# Designing an antibody against a Rhodomicrobium FeoC domain protein

How can a binder suit a surface where positive charges, negative charges and hydrophobic side chains sit close together? Covering hydrophobic groups is usually favorable, but burying polar ones strips away water that new partners must replace. That is the problem posed by this target, an HTH-type FeoC domain-containing transcriptional regulator from Rhodomicrobium.

Target sequence: MITLSELGRYLENRGQATLSEMSIHFGSSRDAVRGALDLMVSKGRVRKLPVSQAPCGCGCSASCECVEVFEWVGPKSGPTH

Starting antibody Fv: VH: EVQLVESGAEVKKPGSSVKVSCKASGYTFTGDTMHWVRQAPGQGLEWMGGINLRYGLTYYAQKFQGRVTITADESTSTAYMELSSLRSEDTAVYYCARSHFKRGYVLDVWGQGTTVTVSS VL: QSALTQPASVSGSLGQSVTISCTGTSSDLGDGGYFSWYQQHPGKAPNLMIYESNRASGVSNRFSGSKSGNTASLTISGLQAEDEADYYCSSEPQSFIWVFGGGTKLTVL

The predicted pose of the binder on its target:
């Protein structure tokens, strides 16, 4: 089981990572990792990058998985205290 | 030292296309997003789109969808922006600008700009 | 027309302080976006000065940024001749749309 703290430290160090990279790194399912990431997005710590408009992005037809990239943005405004 | 160097000025006729290049040096091209921003004479800055090669992501502002194509070449660390069906209102300075993968919401390095003039 | 509203011009005397405002919607500047300020001298590319309340590397501590409600502010203290330039505010809402203000010409008297 991964924690938000572990996932947050990983993503903060990487800056950006795909859902697949994080799933493999932590040995957790895509759904479990996505759930944790969605919570971090709602708290303003992480953002999901926009959907690609390149051919790779349209490869979501049968059996294909779209690349989901998440970016660490940290606390939203001002210097940290 | 991080640098973005753009291709030279262009003079084009209406209806043609222009392709501007932006060569990056002094940092790893992987993970960062290269953006294109233009500035018409006497006007403000206008974002056109961007590309991130690490994840194969390409983004376009709705205004330019269908006329702009953004590509990049990892082996030469060069990004390209092609704008087709040029009109006189496309006369502008075209900048490339980078957002670092750890702070993707700012444009921290800018190219020198490429002047594109569209006239008959 | 720009979605972020800036005054067209602002002036101040050497050694004084000026504040440049940038007003948008709540989605642009309130809880929905990340704001930044860029300086542009004539014939040059824009240069990042401020992101949120932080100064970019190498930027003088005479420059500071803040946000209250739907208004971002750039304050320049101890005005110097080289501060004379165009200043643009920018917002990047979390939906990948980059929005720029129309720019403010700062004149140093």
């Amino acid at each position: 089981m991964i924690t938000l703290s572990e996932l947050g430290r990983y993503l903060e160090n990487r800056g950006q990572a795909t859902l697949s990279e994080m799933s493999i790194h932590f040995g957790s399912s895509r759904d479990a990792v996505r759930g944790a990431l969605d919570l971090m997005v709602s708290k303003g710590r992480v953002r999901k990058l926009p959907v690609s408009q390149a051919p790779c992005g349209c490869g979501c037809s049968a059996s294909c998985e779209c690349v989901e990239v998440f970016e660490w943005v940290g606390p939203k405004s001002g210097p940290t205290h | 030292e991080v640098q973005l160097v753009e291709s030279g000025a262009e003079v084009k006729k209406p209806g043609s296309s222009v392709k501007v290049s932006c060569k990056a040096s002094g940092y790893t091209f992987t993970g960062d997003t290269m953006h294109w921003v233009r500035q018409a004479p006497g006007q403000g800055l206008e974002w056109m789109g961007g590309i991130n090669l690490r994840y194969g992501l390409t983004y376009y502002a709705q205004k330019f969808q269908g006329r702009v194509t953004i590509t990049a070449d990892e082996s030469t660390s060069t990004a390209y922006m092609e704008l087709s069906s040029l009109r006189s209102e496309d006369t502008a300075v075209y900048y490339c600008a980078r957002s670092h993968f750890k702070r993707g919401y700012v444009l921290d390095v800018w190219g020198q700009g490429t002047t594109v003039t569209v006239s008959s | 027309q720009s979605a972020l509203t800036q005054p067209a011009s602002v002036s101040g005397s050497l050694g004084q302080s000026v504040t440049i405002s940038c007003t948008g919607t709540s989605s642009d500047l309130g809880d929905g976006g990340y704001f930044s300020w860029y300086q542009q001298h004539p014939g040059k590319a824009p240069n990042l000065m401020i992101y949120e309340s932080n100064r970019a590397s190498g930027v003088s501590n005479r420059f500071s940024g803040s946000k209250s409600g739907n208004t971002a502010s750039l304050t320049i203290s101890g005005l110097q001749a080289e501060d004379e330039a165009d200043y643009y505010c920018s917002s990047e809402p979390q939906s990948f749309i980059w929005v720029f203000g129309g720019g403010t010409k700062l004149t140093v008297l």

Binder residues are marked HC (heavy chain) or LC (light chain) and numbered sequentially along each chain; unmarked residues are the target's. Each variant is made from the incumbent, the best design so far, and compared with it. All structures and outcomes are computed predictions, not assay results.

## 1. HC N52I

Problem: Where does HC N52I land relative to the starting design?

Solution: Above it in predicted binding, so it becomes the incumbent. The start has no reliable pose for comparison. The CDR-H2 isoleucine only grazes Q16 and L49, so contacts explain little, though a nonpolar side chain may suit the neighboring leucine.

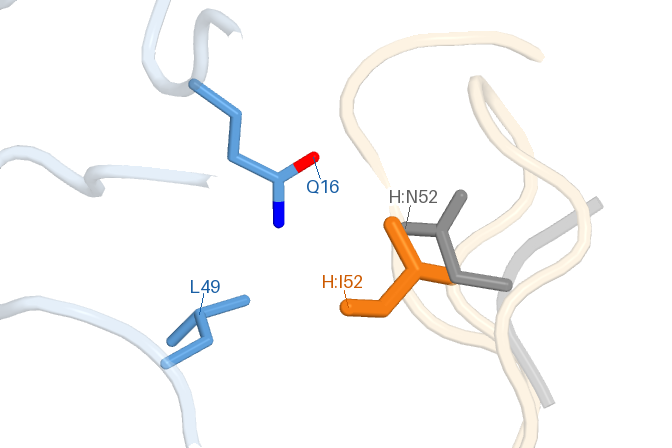
HC N52I beside target Q16 and L49, with the old side chain gray, the new one orange and target residues blue. Dashes in these pictures mark polar contacts in a single prediction; the discussion ignores those that don't recur across predictions.

## 2. HC S99Y

Problem: True or false: HC S99Y costs some binding.

Solution: False; predicted binding is retained, and the incumbent stays. The CDR-H3 serine has no lasting contact, whereas tyrosine hydrogen-bonds to R47 and E71 and rests against E71. Those bonds may merely repay the cost of displacing water.

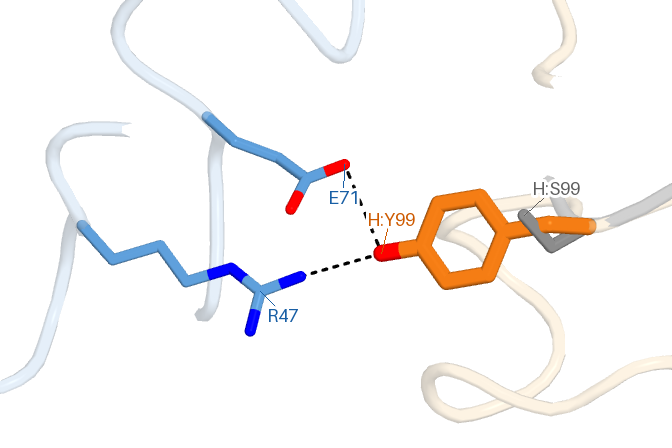
HC S99Y with target R47 and E71.

## 3. HC R54Q, L57I and T58A

Problem: Do these CDR-H2 swaps hurt binding?

Solution: Yes, predicted binding falls sharply, and they are dropped. In the incumbent, HC R54 hydrogen-bonds to the R14 and Q16 backbones, HC L57 lies against S52, and the HC T58 backbone bonds to S52 and Q53. The variant cannot be placed reliably, and no single swap can be blamed.

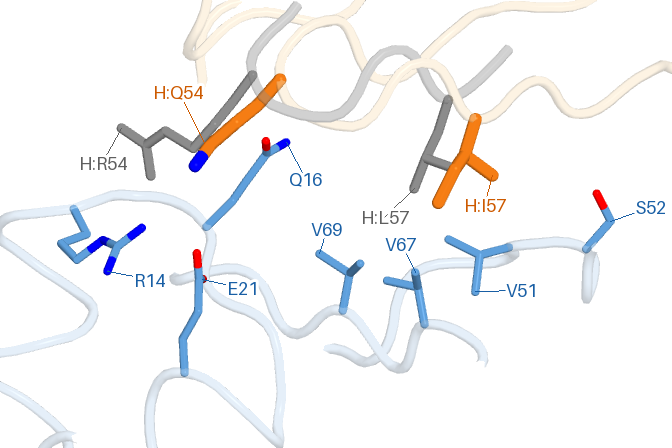
HC L57I and R54Q with target residues including R14, Q16 and S52.

## 4. HC Y55W and G56M, LC F96N

Problem: If these swaps are the only differences, does binding remain the same?

Solution: No, it is predicted to decrease, so the incumbent stands. HC Y55 in CDR-H2 nestles against A17, T18, E21 and V69 and hydrogen-bonds to E21. HC G56 has no steady partner, while LC F96 in CDR-L3 covers L49 and P50. Extra bulk could crowd CDR-H2, but the variant offers no trustworthy pose to check.

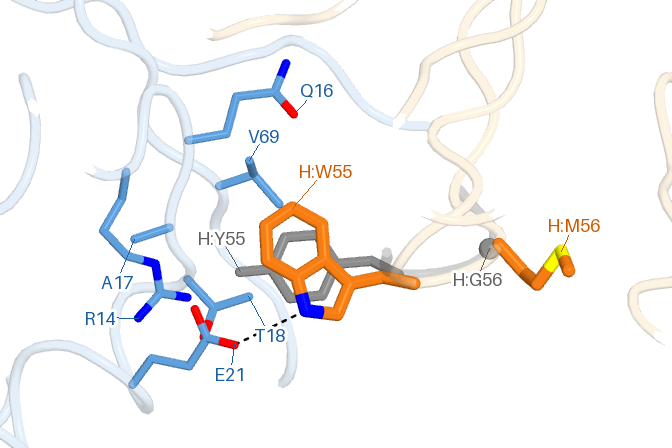
HC Y55W and G56M with target residues including A17, T18, E21 and V69.

## 5. LC N54S

Problem: Quick question: does LC N54S improve binding?

Solution: No, computed binding stays about the same, and the swap is left behind. Neither CDR-L2 residue steadily touches the target. Elsewhere, HC R54 loses its bond to the R14 backbone without evident cost.

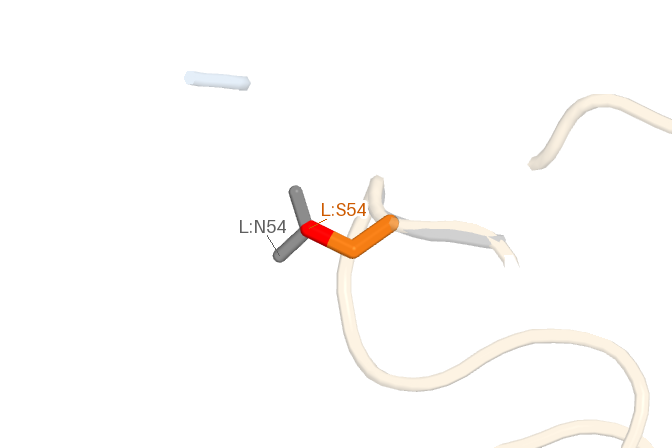
LC N54S, with the old binder overlaid on the new pose and no target residue close enough to draw.

## 6. HC T58P, S99Y and Y105R

Problem: Does this combination compromise binding?

Solution: No, it is a predicted improvement, and all three swaps carry forward. The pose shifts: HC P58 bonds backbone to backbone with S52, where threonine pairs that way with Q53. HC Y99 again bonds to R47 and E71. In CDR-H3, HC Y105R gives up packing against R47, E71 and V73 and a bond to the W72 backbone, and puts a like charge near R47.

Meanwhile, HC I52 settles against L49 and V51, and HC L57 moves from S52 to V51. This hydrophobic packing may outweigh the losses, but the swaps are not separated here.

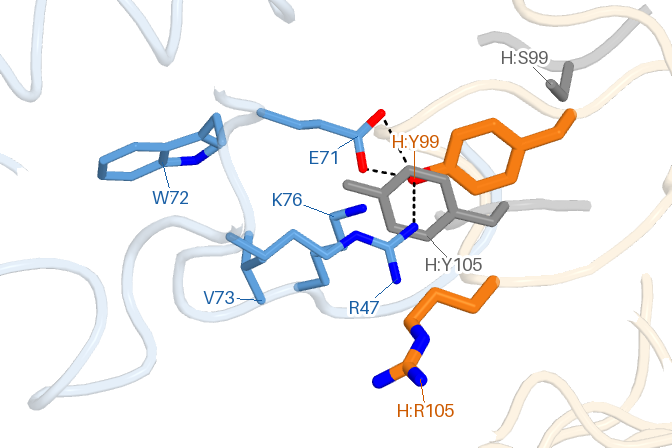
HC Y105R and S99Y with target R47, E71, W72, V73 and K76.

## 7. HC R54G

Problem: Where does HC R54G land relative to the incumbent?

Solution: Below it in predicted binding, so arginine stays. Despite their shared charge, HC R54 lies against R14, and it also bonds to the Q16 backbone. Glycine does neither, and new packing of HC F101 against R14 apparently fails to compensate.

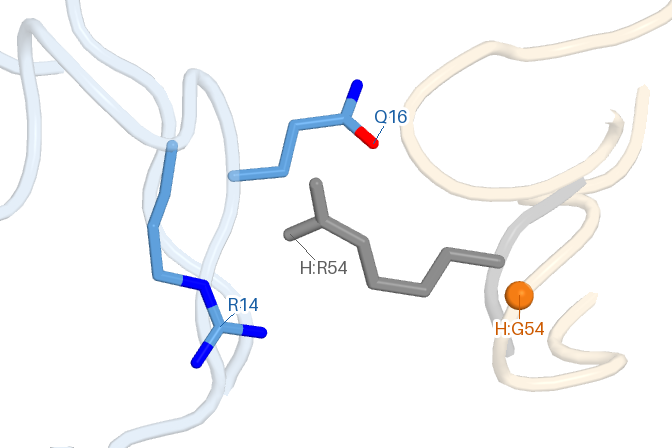
HC R54G with target R14 and Q16.

## 8. LC E92S and Q94L

Problem: True or false: these CDR-L3 swaps cost some binding.

Solution: True, modelled binding weakens, and the pair is set aside. LC E92 forms a salt bridge with R47, which serine only brushes. LC L94 also skims R47, where glutamine has no stable contact. The lost charge pair is the likelier cause, though it is not tested alone.

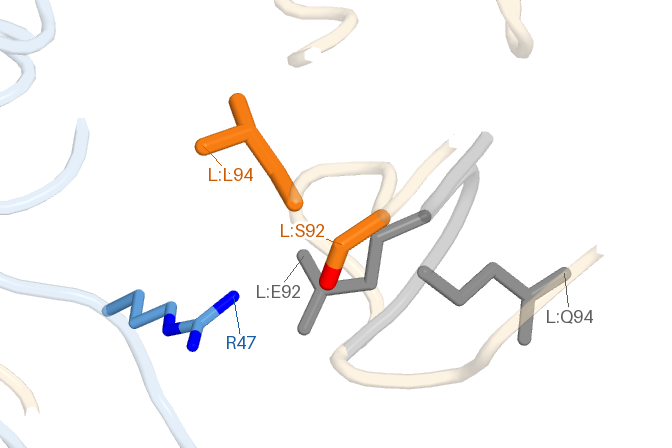
LC E92S and Q94L with target R47.

## 9. HC R54E and Y55V

Problem: Do these swaps hurt binding?

Solution: Yes, predicted binding suffers, and neither is kept. HC E54 forms a salt bridge with R14 in place of arginine's contacts. HC V55, however, only grazes Q16 and T18, losing tyrosine's broad packing and its bonds to E21 and the Q16 backbone. Matching charges seems insufficient to cover those losses.

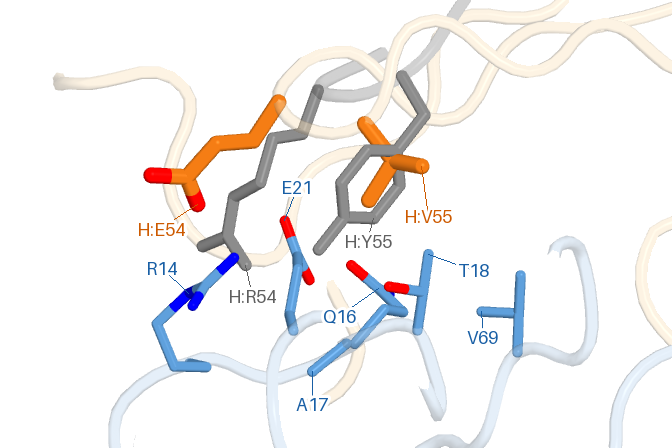
HC Y55V and R54E with target residues including R14, Q16, T18 and E21.

## 10. HC T33D, LC F35V and F96G

Problem: With only these differences, does binding remain the same?

Solution: No, it is predicted to increase, making this the incumbent. In CDR-H1, HC D33 turns a glancing contact with Q16 into a hydrogen bond, although it sits near the similarly charged E71. LC position 35 in CDR-L1 has no steady contact either way, and LC G96 gives up the ring's packing against L49 and P50.

Elsewhere, HC Y60 now meets S52, HC F101 meets Q16 and HC K102 meets R14, while some CDR-H2 contacts lapse. The new bond or the reduced bulk may help the loops settle.

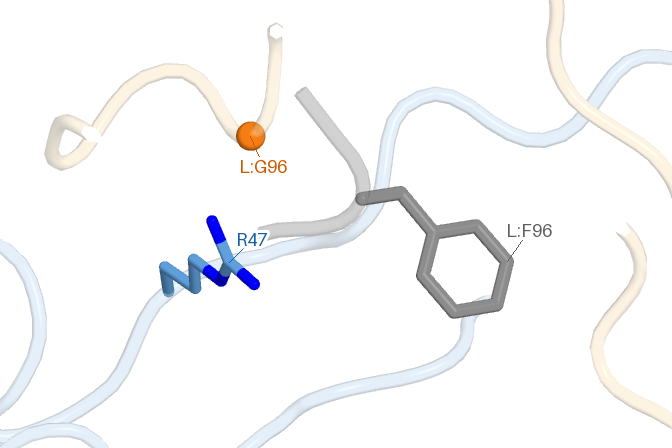
LC F96G near target R47, with the old binder overlaid on the new pose.

## 11. HC R105Y

Problem: Quick question: does restoring this tyrosine improve binding?

Solution: No, modelled binding is worse, so arginine remains. HC R105 rests against V73 despite nearby R47, whereas tyrosine recovers none of its earlier contacts, and LC Y34 meets V73 instead. Flexible arginine may fit the present pose better.

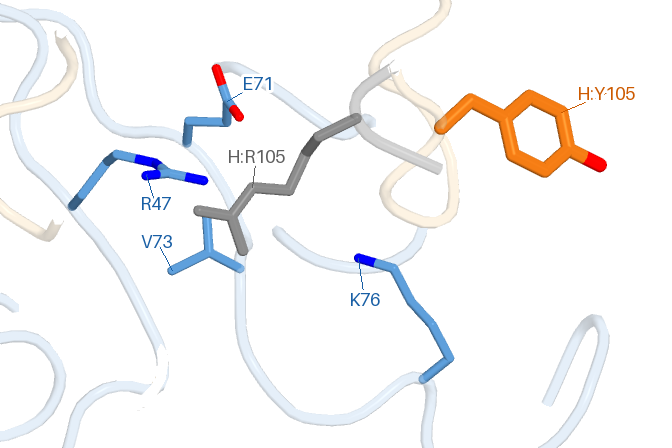
HC R105Y with target R47, E71, V73 and K76.

## 12. HC D33T, I52N and P58R

Problem: Do these swaps compromise binding?

Solution: Yes, according to the prediction, and they are discarded. HC T33 loses the Q16 bond. HC N52 gains one but surrenders packing against L49 and V69. HC R58 bonds through its backbone to S52 and Q53 and touches A54, and HC L57 leaves V51 and V67 for S52 and V69 as the pose shifts. Poorer hydrophobic contact is a plausible cause.

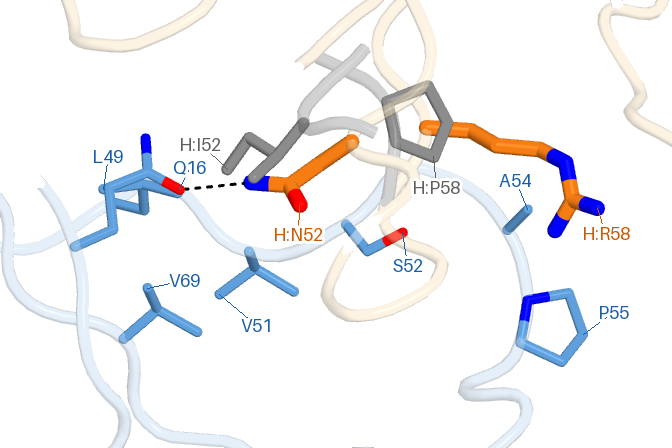
HC P58R and I52N with target residues including Q16, L49, S52 and V69.

## 13. HC R54K and Y55N, LC S95G

Problem: Where does this variant land relative to the incumbent?

Solution: Far below it in predicted binding, and it goes no further. No dependable pose emerges. Beforehand, HC R54 bonds to the Q16 backbone, HC Y55 packs broadly and bonds to R14 and E21, and LC S95 in CDR-L3 just brushes P50. Losing the aromatic ring is a leading but unproven suspect.

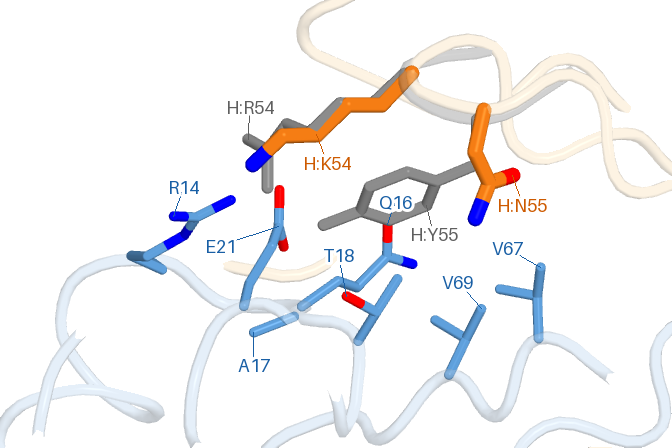
HC Y55N and R54K overlaid on the earlier design's pose, with target residues including R14, Q16 and E21.

## 14. HC P58T

Problem: True or false: restoring this threonine costs some binding.

Solution: True, predicted binding drops, so proline is retained. Threonine keeps the backbone pairing with S52 and adds another bond there, yet framework residue HC Y60 loses its S52 contact. Proline's rigid ring may hold the loop in a useful shape.

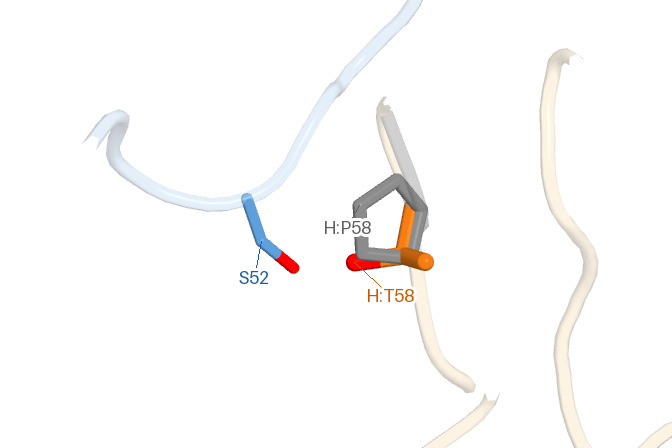
HC P58T with target S52.

## 15. HC Y99F

Problem: Does HC Y99F hurt binding?

Solution: No, computed binding is essentially unchanged, and the incumbent keeps tyrosine. Without the hydroxyl, the bonds to R47 and E71 vanish and the ring scarcely reaches E71. A new salt bridge from HC R105 to E71 may compensate, though variant 2 also suggests those bonds add little.

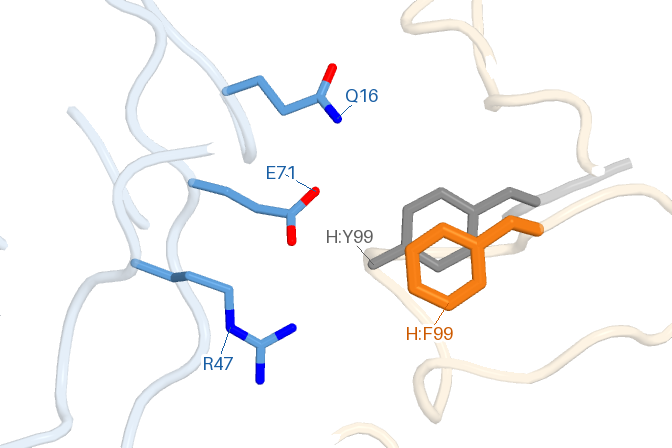
HC Y99F with target Q16, R47 and E71.

## 16. HC P58I and F101S, LC I97V

Problem: Does this combination compromise binding?

Solution: Yes, the predicted loss is large, and the incumbent stays. The variant has no credible pose. It removes the proline paired with S52, the CDR-H3 ring covering G15 and Q16, and a CDR-L3 isoleucine that skims P50. Lost rigidity and lost aromatic packing could both contribute.

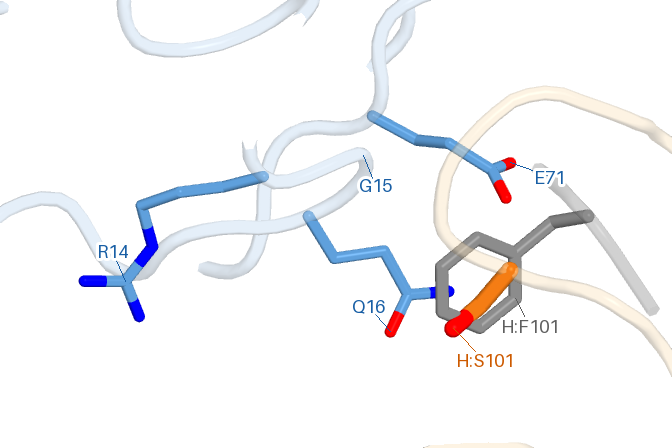
HC F101S with target R14, G15, Q16 and E71.

## 17. HC H100N, LC Q94L

Problem: If these are the only differences, does binding remain the same?

Solution: No, it is predicted to increase, and both swaps are adopted. HC position 100 in CDR-H3 has no lasting contact before or after. LC Q94L trades a bond to the V46 backbone and packing against R47 for contact with V73, a natural hydrophobic partner for leucine. Neither swap is isolated, but the result strengthens suspicion of LC E92S in variant 8.

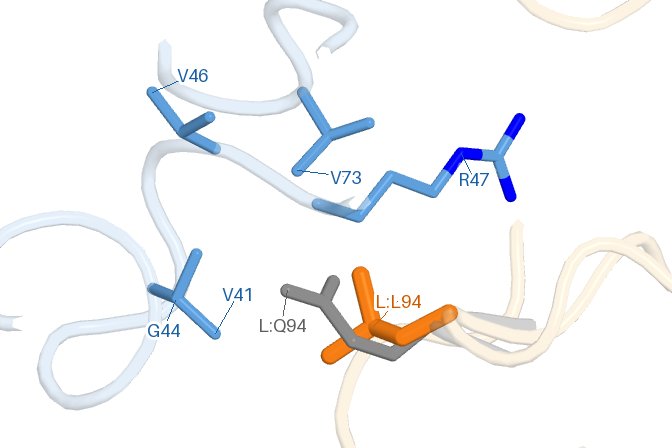
LC Q94L with target residues including V46, R47 and V73.

## What does this target want?

Variant 17 is the best design overall, with a confidently modelled interface and far better predicted binding than the start. It carries HC T33D, N52I, T58P, S99Y, H100N and Y105R, plus LC F35V, Q94L and F96G.

Final design: VH: EVQLVESGAEVKKPGSSVKVSCKASGYTFTGDDMHWVRQAPGQGLEWMGGIILRYGLPYYAQKFQGRVTITADESTSTAYMELSSLRSEDTAVYYCARYNFKRGRVLDVWGQGTTVTVSS VL: QSALTQPASVSGSLGQSVTISCTGTSSDLGDGGYVSWYQQHPGKAPNLMIYESNRASGVSNRFSGSKSGNTASLTISGLQAEDEADYYCSSEPLSGIWVFGGGTKLTVL

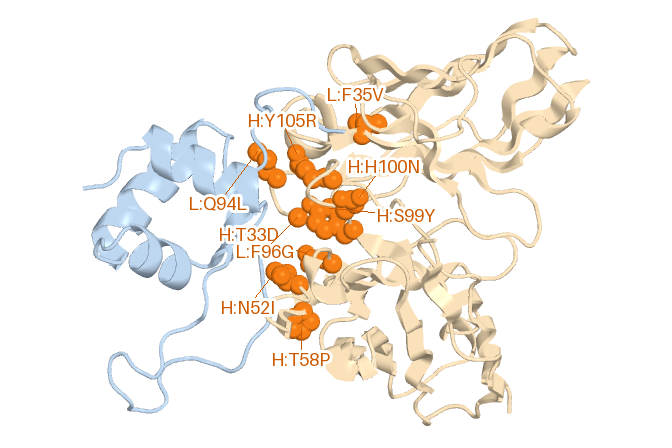
The final complex, with the target pale blue, the binder pale orange and side chains that differ from the start as orange spheres.

The predictions favor an interface built around CDR-H2: hydrophobic HC I52 and HC L57 against L49, V51, V67 and V69, aromatic HC Y55 by T18 and E21, and rigid HC P58 beside S52. Single swaps support HC I52 and HC P58, as well as the long side chains of HC R54 and HC R105 despite nearby positive charges.

Evidence for HC Y55 and HC L57 comes only from combined swaps. The same holds for aromatic HC F101 over G15 and Q16, acidic LC E92 at R47, hydrogen-bonding HC D33 at Q16 and nonpolar LC L94 at V73. HC position 99 appears tolerant.

The predictions argue against replacing the HC Y55 or HC F101 rings with small side chains, removing the R47 salt bridge, or sacrificing CDR-H2 packing and shape just to gain a polar bond.